# Mutations in a minibinder against MutT

The target is the DNA mismatch repair protein MutT from Actinomycetes.

Target sequence: MSSMIATDRRGNHLVSLETASPEELNAAAAHTRCPLALVVLVDGATGDVLFGLNTWRREYELPGGIVERGESFVEAARRELEEETGIRIDTLDLLGYARFTLTDPNRSELGAVYFAKVVNEHATASDEMLQFVWRRPLSESNFTISILDDAIAEWAARSGEATS

Starting binder sequence: MDVLEKYKDNPHAEYYEELAKKIRELAKKGDYEGIEKLAHKYLYELSQKGIFSFRSDEELFKRFLKELKKEVQ

Here is the predicted structure of the unmutated complex.
Amino acid sequence: MSSMIATDRRGNHLVSLETASPEELNAAAAHTRCPLALVVLVDGATGDVLFGLNTWRREYELPGGIVERGESFVEAARRELEEETGIRIDTLDLLGYARFTLTDPNRSELGAVYFAKVVNEHATASDEMLQFVWRRPLSESNFTISILDDAIAEWAARSGEATS
Amino acid sequence: MDVLEKYKDNPHAEYYEELAKKIRELAKKGDYEGIEKLAHKYLYELSQKGIFSFRSDEELFKRFLKELKKEVQ
């Protein structure tokens, strides 16, 4: 019961990944803050996932960001995807959520995880994401990938294949 | 003022307060290029020092910066 899925260099833990309905996500979010909505885009031809190079953290991450006041989780996911990558997707499906144990300060948070399978989408640089790569999650690379996001991407690609 | 109240319960509220004070002082002087430089430097330094250890913290702070800049313009 003490195993973690992944731990990053700052000591943040990805504790669990859970498939969930919108109602189940809302119930979990009532007990633990869920400020993030993340998007896993899978290329239908290759199985590769879109990662973007974040300008501040200098690592490749999943598209996504903070849910705004009055905004639903799916609205945040769609908005952040378009803002960061230029990609507009109307068919984002909730897959579930990630549970984190974070440092500075020590706390628990959730992240909603959205999924879509796409073909021939091209990401465009933004203020937040400078470059993009489509790659198989957990594959070896010469660039820095968020270890937490890579684990989420691998789970989501596997889970989304099973349900789509 | 109102912007700070929206963010009073976040885990890094003291940094929000400190930055808001500095940006409002620069706005009184009309130094809008200084505001841009300060905001960028502040976020970068906090990220490098590990105070913003996770992307949710950084994203929330960036939203705050956007709202604060709108307030002073």

All structures and binding outcomes described here are computed predictions, and none has been measured experimentally.

## Variant 1: Leu60 to Glu

Leu60, in binder helix 4, rests against target Ile66. The predicted binding outcome for Leu60 to Glu, compared with the starting design, is a wash. Glu60 forms a salt bridge with target Arg33, which may offset the lost hydrophobic contact. The starting design remains the baseline.

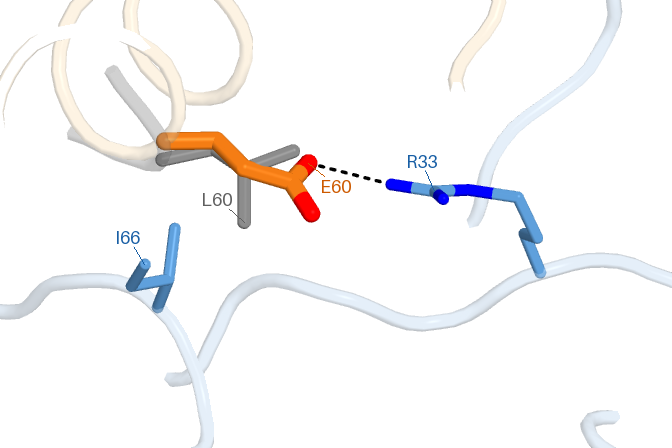
Leu60 to Glu, with the old side chain in gray, the new one in orange, and target Arg33 and Ile66 in blue. Dashes in these pictures mark polar contacts in a single prediction; only those that persist from model to model count as bonds in the text.

## Variant 2: Tyr44 to Phe and Asp57 to Glu

Binder Tyr44, in helix 3, has no stable target contact, while Asp57, in helix 4, pairs with target Arg107 near the like-charged Glu109. The Phe44 and Glu57 form of the binder is predicted to grip the target more tightly.

Phe44 lies against target Trp56 and Arg58, and Glu57 keeps the salt bridge while also packing against Arg107. Binder Gln48 gains a hydrogen bond to the Trp56 backbone. Better aromatic packing, reduced repulsion or both could be responsible. Both mutations enter the baseline.

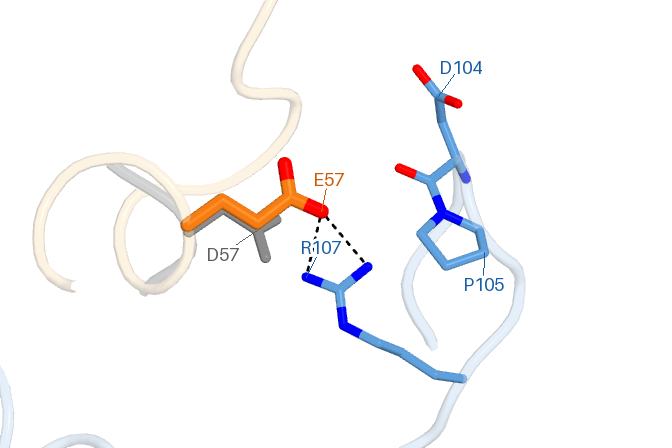
Asp57 to Glu, with target Asp104, Pro105 and Arg107.

## Variant 3: Leu60 to Glu

In the new baseline, binder Leu60 only grazes target Ile66. In this model, Leu60 to Glu appears to leave the binder better at binding the target.

Glu60 makes only marginal contact with target Arg33 and Ile66, which does not explain the gain. Elsewhere, binder Ser47 bonds to the target Trp56 backbone and binder Arg55 regains contact with target Arg57. The mutation was neutral earlier, so its value seems to depend on the surrounding sequence. It is carried forward.

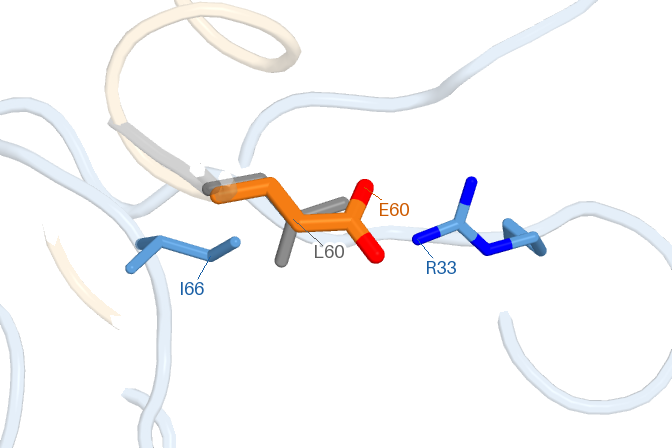
Leu60 to Glu, with target Arg33 and Ile66.

## Variant 4: Glu58 to Pro and Glu59 to Gln

Both glutamates, in binder helix 4, form salt bridges with target Arg57. Glu58 also touches target Trp56, and Glu59 touches target Gly65 and Ile66. Mutating them to Pro and Gln, respectively, greatly weakens predicted binding.

Pro58 still meets Trp56 and Gln59 bonds to the Ile66 backbone, but both salt bridges disappear. Lost charge pairing and helix strain from proline are plausible causes. The baseline is unchanged.

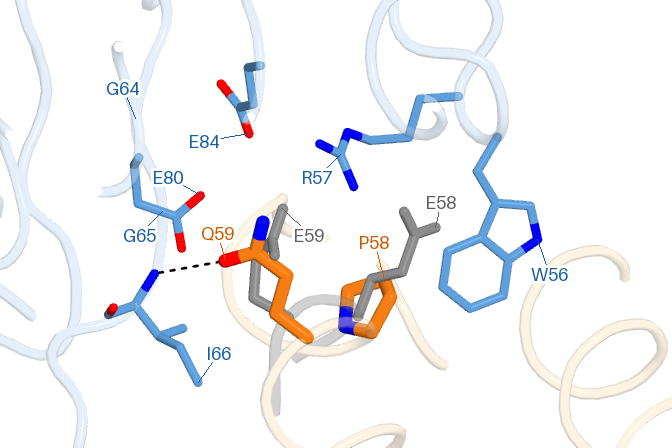
Glu58 to Pro and Glu59 to Gln, with target residues including Trp56, Arg57 and Ile66.

## Variant 5: Gln48 to Val

Gln48, in binder helix 3, hydrogen-bonds to the backbone of target Trp56. Relative to the baseline, the computed binding outcome for Gln48 to Val is a large loss.

Val48 has no stable contact, and binder Ser47 and Phe44 lose their links to the target Trp56 backbone and Arg58, respectively. Valine lacks a polar side chain and suits helices poorly, so it may unsettle this whole stretch. Gln48 is retained.

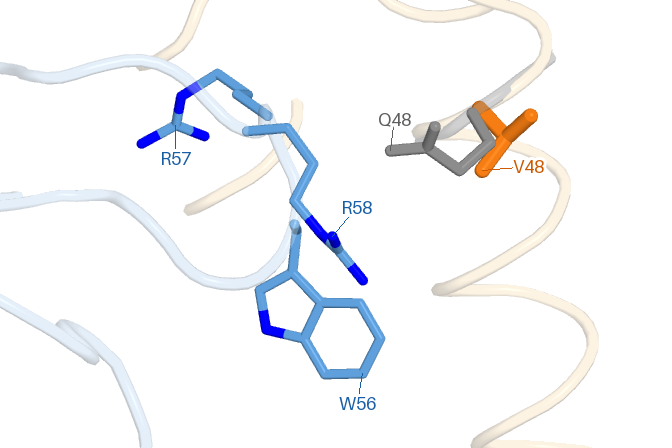
Gln48 to Val, with target Trp56, Arg57 and Arg58.

## Variant 6: Glu17 to Lys

Glu17, in binder helix 2, makes no lasting contact with the target. The Lys17 form is predicted to grip just as tightly as the baseline. Lys17 also finds no partner, so the charge reversal probably lies too far from the interface to matter. It is not kept.

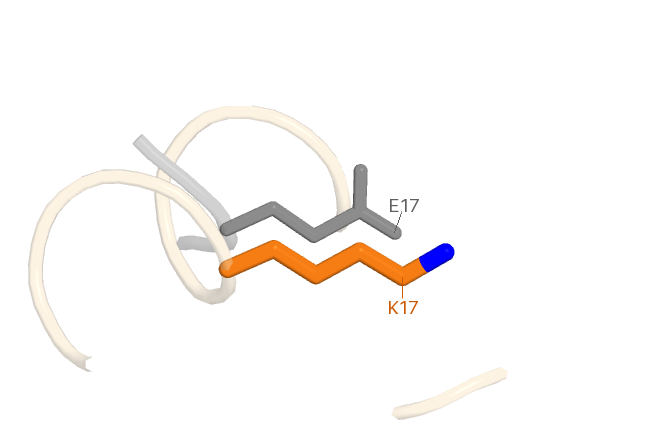
Glu17 to Lys, with no target residue near enough to draw.

## Variant 7: Glu58 to Tyr and Glu59 to Leu

Binder Glu58 and Glu59 share target Arg57 as a salt-bridge partner. In this model, Tyr58 and Leu59 together appear to leave the binder far worse at binding.

Tyr58 hydrogen-bonds to target Trp56, and Leu59 preserves the contact with target Gly65 and Ile66. Neither can balance the charge of Arg57, which may contribute to the loss. Both mutations are dropped.

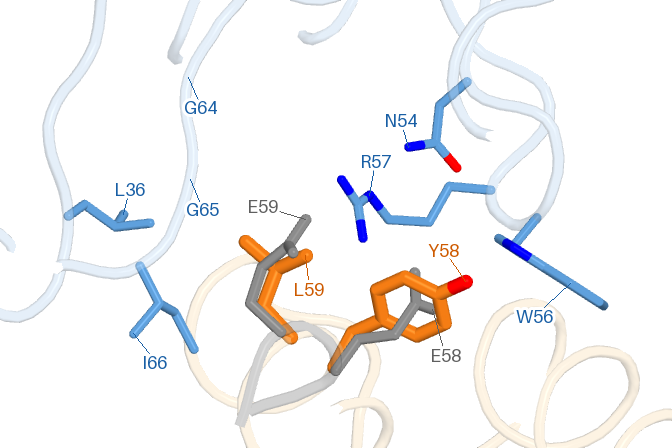
Glu58 to Tyr and Glu59 to Leu, with target residues including Trp56, Arg57, Gly65 and Ile66.

## Variant 8: Arg55 to Pro and Glu67 to Arg

In binder helix 4, Arg55 forms salt bridges with target Glu61 and Asp149 and hydrogen bonds to the target backbone at Leu62 and Gly64. Binder Glu67 merely brushes target Arg69. Arg55 to Pro with Glu67 to Arg sharply weakens modelled binding.

The binder can no longer be placed reliably, so no new contacts can be assigned. Removing the arginine's polar network is the likelier cause, although the mutations are not separated. The baseline stands.

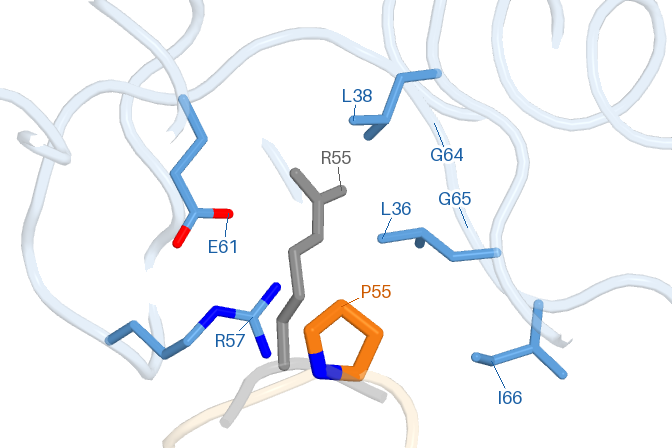
Arg55 to Pro, with target residues including Leu36, Glu61 and Gly64.

## Variant 9: Arg55 to Glu and Glu58 to His

Binder Arg55 pairs with target Glu61 and Asp149, and binder Glu58 with target Arg57. The predicted binding outcome for Glu55 with His58, set against the baseline, is a heavy loss.

No dependable bound structure emerges. In the baseline arrangement, Glu55 would face two acidic residues and His58 would probably forfeit a salt bridge. Neither is adopted.

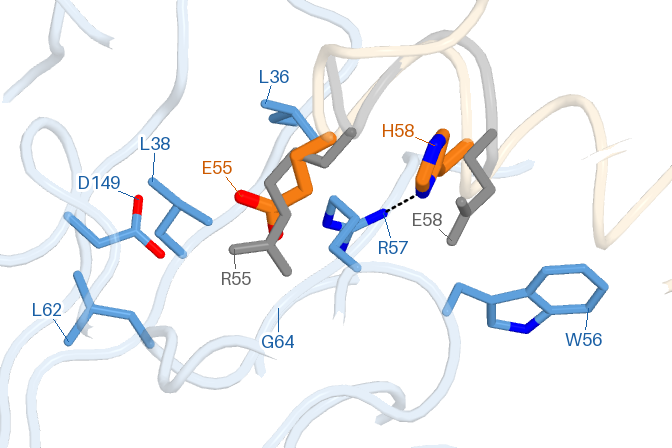
Arg55 to Glu and Glu58 to His, with target residues including Trp56, Arg57 and Asp149.

## Variant 10: Phe44 to Tyr and Glu58 to Tyr

Binder Phe44 contacts target Trp56 and Arg58, while binder Glu58 contacts target Trp56 and Arg57. The double-tyrosine form is expected to grip the target much less tightly.

Tyr44 scarcely reaches Trp56, and Tyr58 lies against Trp56 and Arg57 without a salt bridge. The hydroxyl at position 44 may hinder packing, consistent with the disengaged Tyr44 of the starting design, but Tyr58 could also contribute. The baseline is retained.

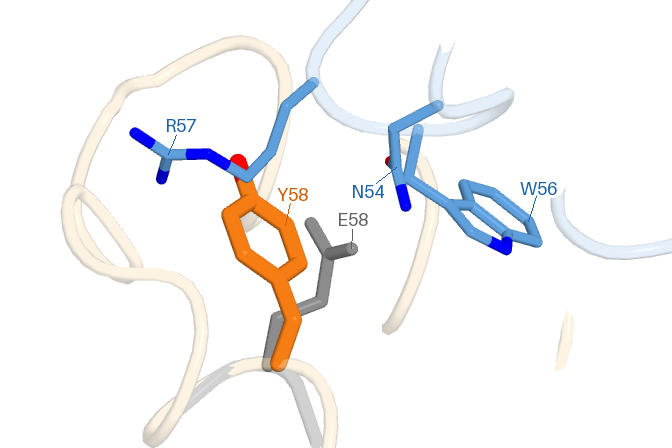
Glu58 to Tyr, with target Asn54, Trp56 and Arg57.

## Variant 11: Lys6 to Trp and Arg55 to Val

Lys6, in binder helix 1, sits near the like-charged target Arg69, and binder Arg55 engages target Glu61 and Asp149. In this model, Trp6 with Val55 appears to make the binder much worse at binding.

Trp6 leans on Arg69, while Val55 touches target Leu36 and Arg57 but makes none of the arginine's polar bonds. Hydrophobic contact at position 55 is probably an inadequate substitute. Neither mutation is kept.

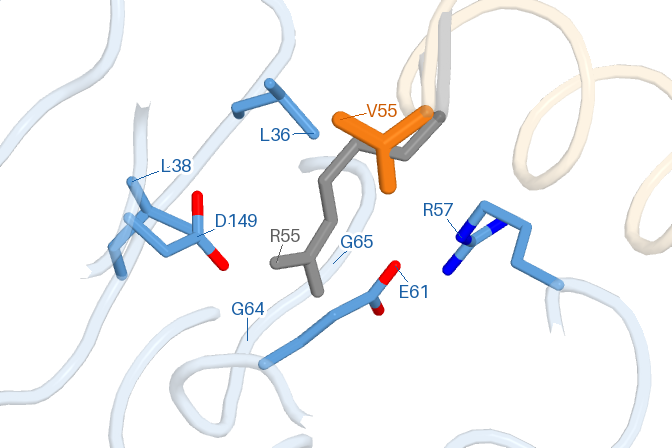
Arg55 to Val, with target residues including Leu36, Arg57, Glu61 and Asp149.

## Variant 12: Glu59 to Ile

Binder Glu59 pairs with target Arg57 and lies along target Gly65 and Ile66, near the like-charged Glu84. Glu59 to Ile strongly weakens predicted binding.

Ile59 keeps the Gly65 and Ile66 contacts but loses the salt bridge, and binder Arg55 no longer packs against Arg57. This single mutation suggests that packing alone is insufficient here, and that replacing Glu59 may also have hurt variants 4 and 7. Glu59 stays.

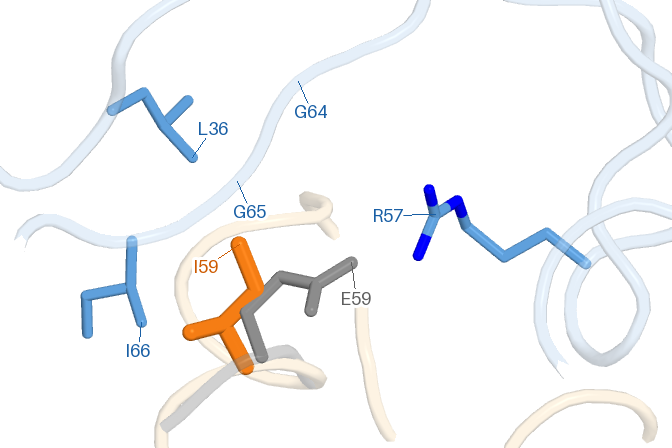
Glu59 to Ile, with target residues including Arg57, Gly65 and Ile66.

## Variant 13: His40 to Leu and Phe54 to Gln

His40, in binder helix 3, touches target Trp56, and Phe54, in a binder loop, nestles among target Leu36, Phe100 and Leu102. Against the baseline, the computed binding outcome for Leu40 with Gln54 is a large loss.

The modelled complex is too uncertain to yield contacts. A polar glutamine probably suits the hydrophobic patch poorly, though a cost from Leu40 cannot be excluded. Both are discarded.

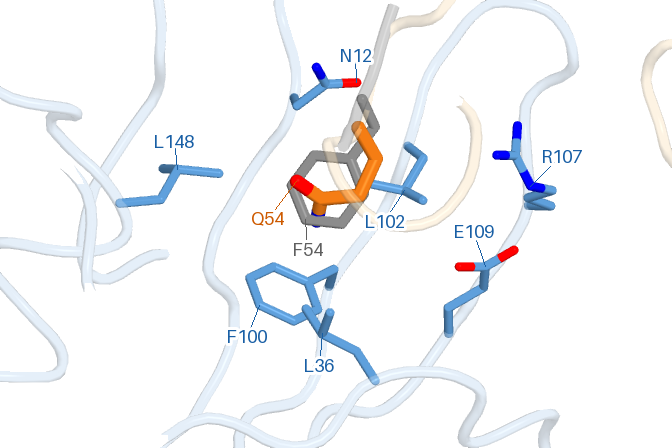
Phe54 to Gln, with target residues including Leu36, Phe100 and Leu102.

## Variant 14: Arg55 to Glu and Glu57 to Leu

Binder Arg55 forms salt bridges with target Glu61 and Asp149, as binder Glu57 does with target Arg107. The Glu55 and Leu57 form is predicted to hold the target far less tightly.

Its placement on the target is unreliable. Glu55 presumably turns attraction into repulsion, while Leu57 offers no charge to Arg107. The baseline is unchanged.

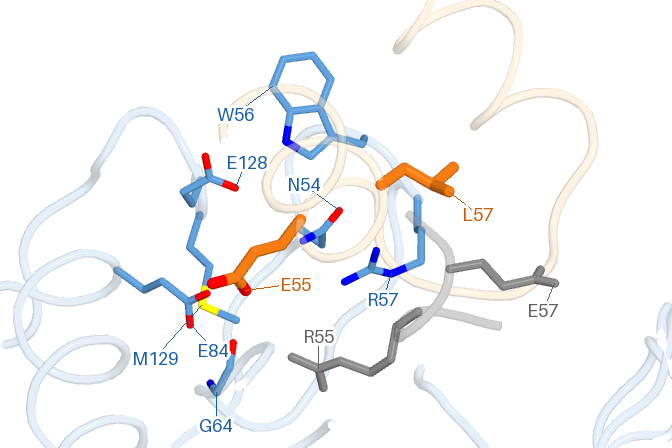
Arg55 to Glu and Glu57 to Leu, overlaid on the baseline's pose, with target residues including Arg57, Gly64 and Glu84.

## Variant 15: Phe44 to Leu

Binder Phe44 rests against target Trp56 and Arg58. In this model, Phe44 to Leu appears to leave the binder no better or worse at binding.

Leu44 keeps only the Trp56 contact, suggesting that a nonpolar side chain suffices without a ring. Binder Gln48 loses its hydrogen bond at no evident cost, so that bond alone probably does not explain variant 5. Phe44 is retained.

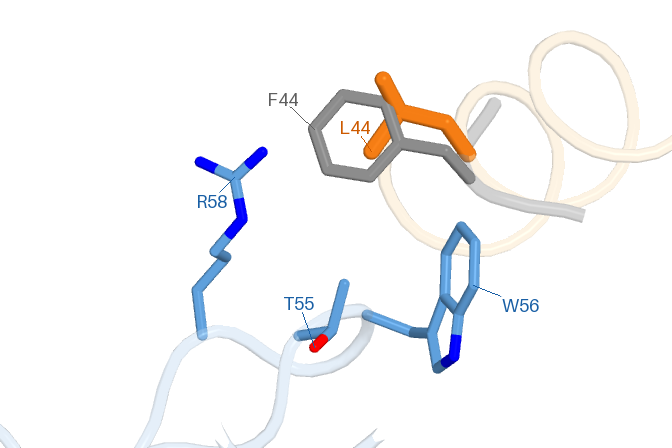
Phe44 to Leu, with target Thr55, Trp56 and Arg58.

## Variant 16: Glu58 to Phe and Arg63 to His

In binder helix 4, Glu58 touches target Trp56 and pairs with target Arg57, while Arg63 bonds to the target Val67 backbone. Glu58 to Phe with Arg63 to His improves predicted binding.

Phe58 spreads across target Asn54, Trp56 and Arg57. His63 contacts target Ile66 and hydrogen-bonds to target Glu68, and binder His40 gains a hydrogen bond to Trp56. These contacts may outweigh the lost salt bridge, but neither mutation can be credited alone. Both are kept.

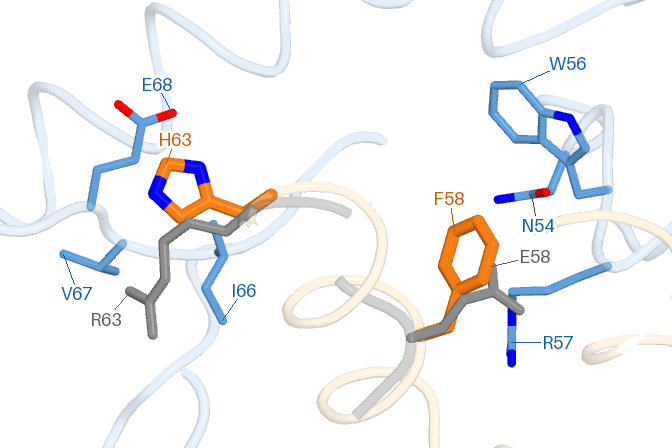
Glu58 to Phe and Arg63 to His, with target residues including Asn54, Trp56, Arg57, Ile66 and Glu68.

## Final design

Variant 16 is the best design overall, with far better predicted binding than the start and a confidently modelled interface. It carries Tyr44 to Phe, Asp57 to Glu, Glu58 to Phe, Leu60 to Glu and Arg63 to His.

Final binder sequence: MDVLEKYKDNPHAEYYEELAKKIRELAKKGDYEGIEKLAHKYLFELSQKGIFSFRSEFEEFKHFLKELKKEVQ

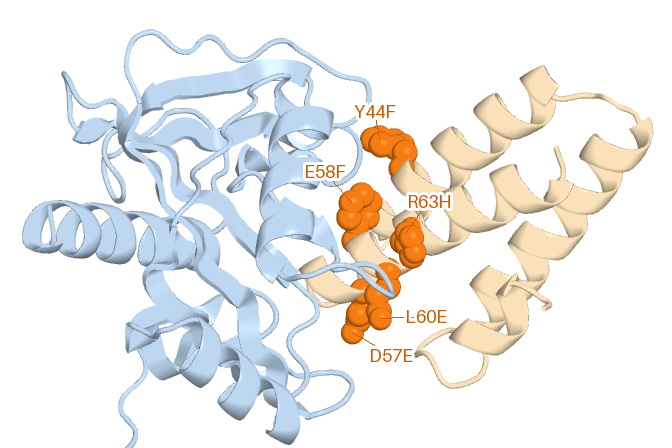
The final complex, with the target in pale blue, the binder in pale orange and the side chains that differ from the start as orange spheres.

## What the predictions favor

The predictions favor a binder anchored by Phe54, on the hydrophobic patch of target Leu36, Phe100 and Leu102, and by Arg55, paired with target Glu61 and Asp149. Every replacement of either accompanies a large loss, though always alongside a second mutation. Single mutations support keeping binder Gln48 and Glu59. The final Glu59 no longer pairs with target Arg57, so its role may extend beyond that salt bridge.

Around target Trp56, the favored binder residues are a nonpolar Phe or Leu at 44 and Phe at 58, the latter tested only with His63. Glutamates at binder positions 57 and 60 complement target Arg107 and Arg33. The choices to avoid are a polar residue at 54, an acidic or uncharged one at 55, valine at 48, an uncharged residue at 59, and tyrosines at 44 and 58 together.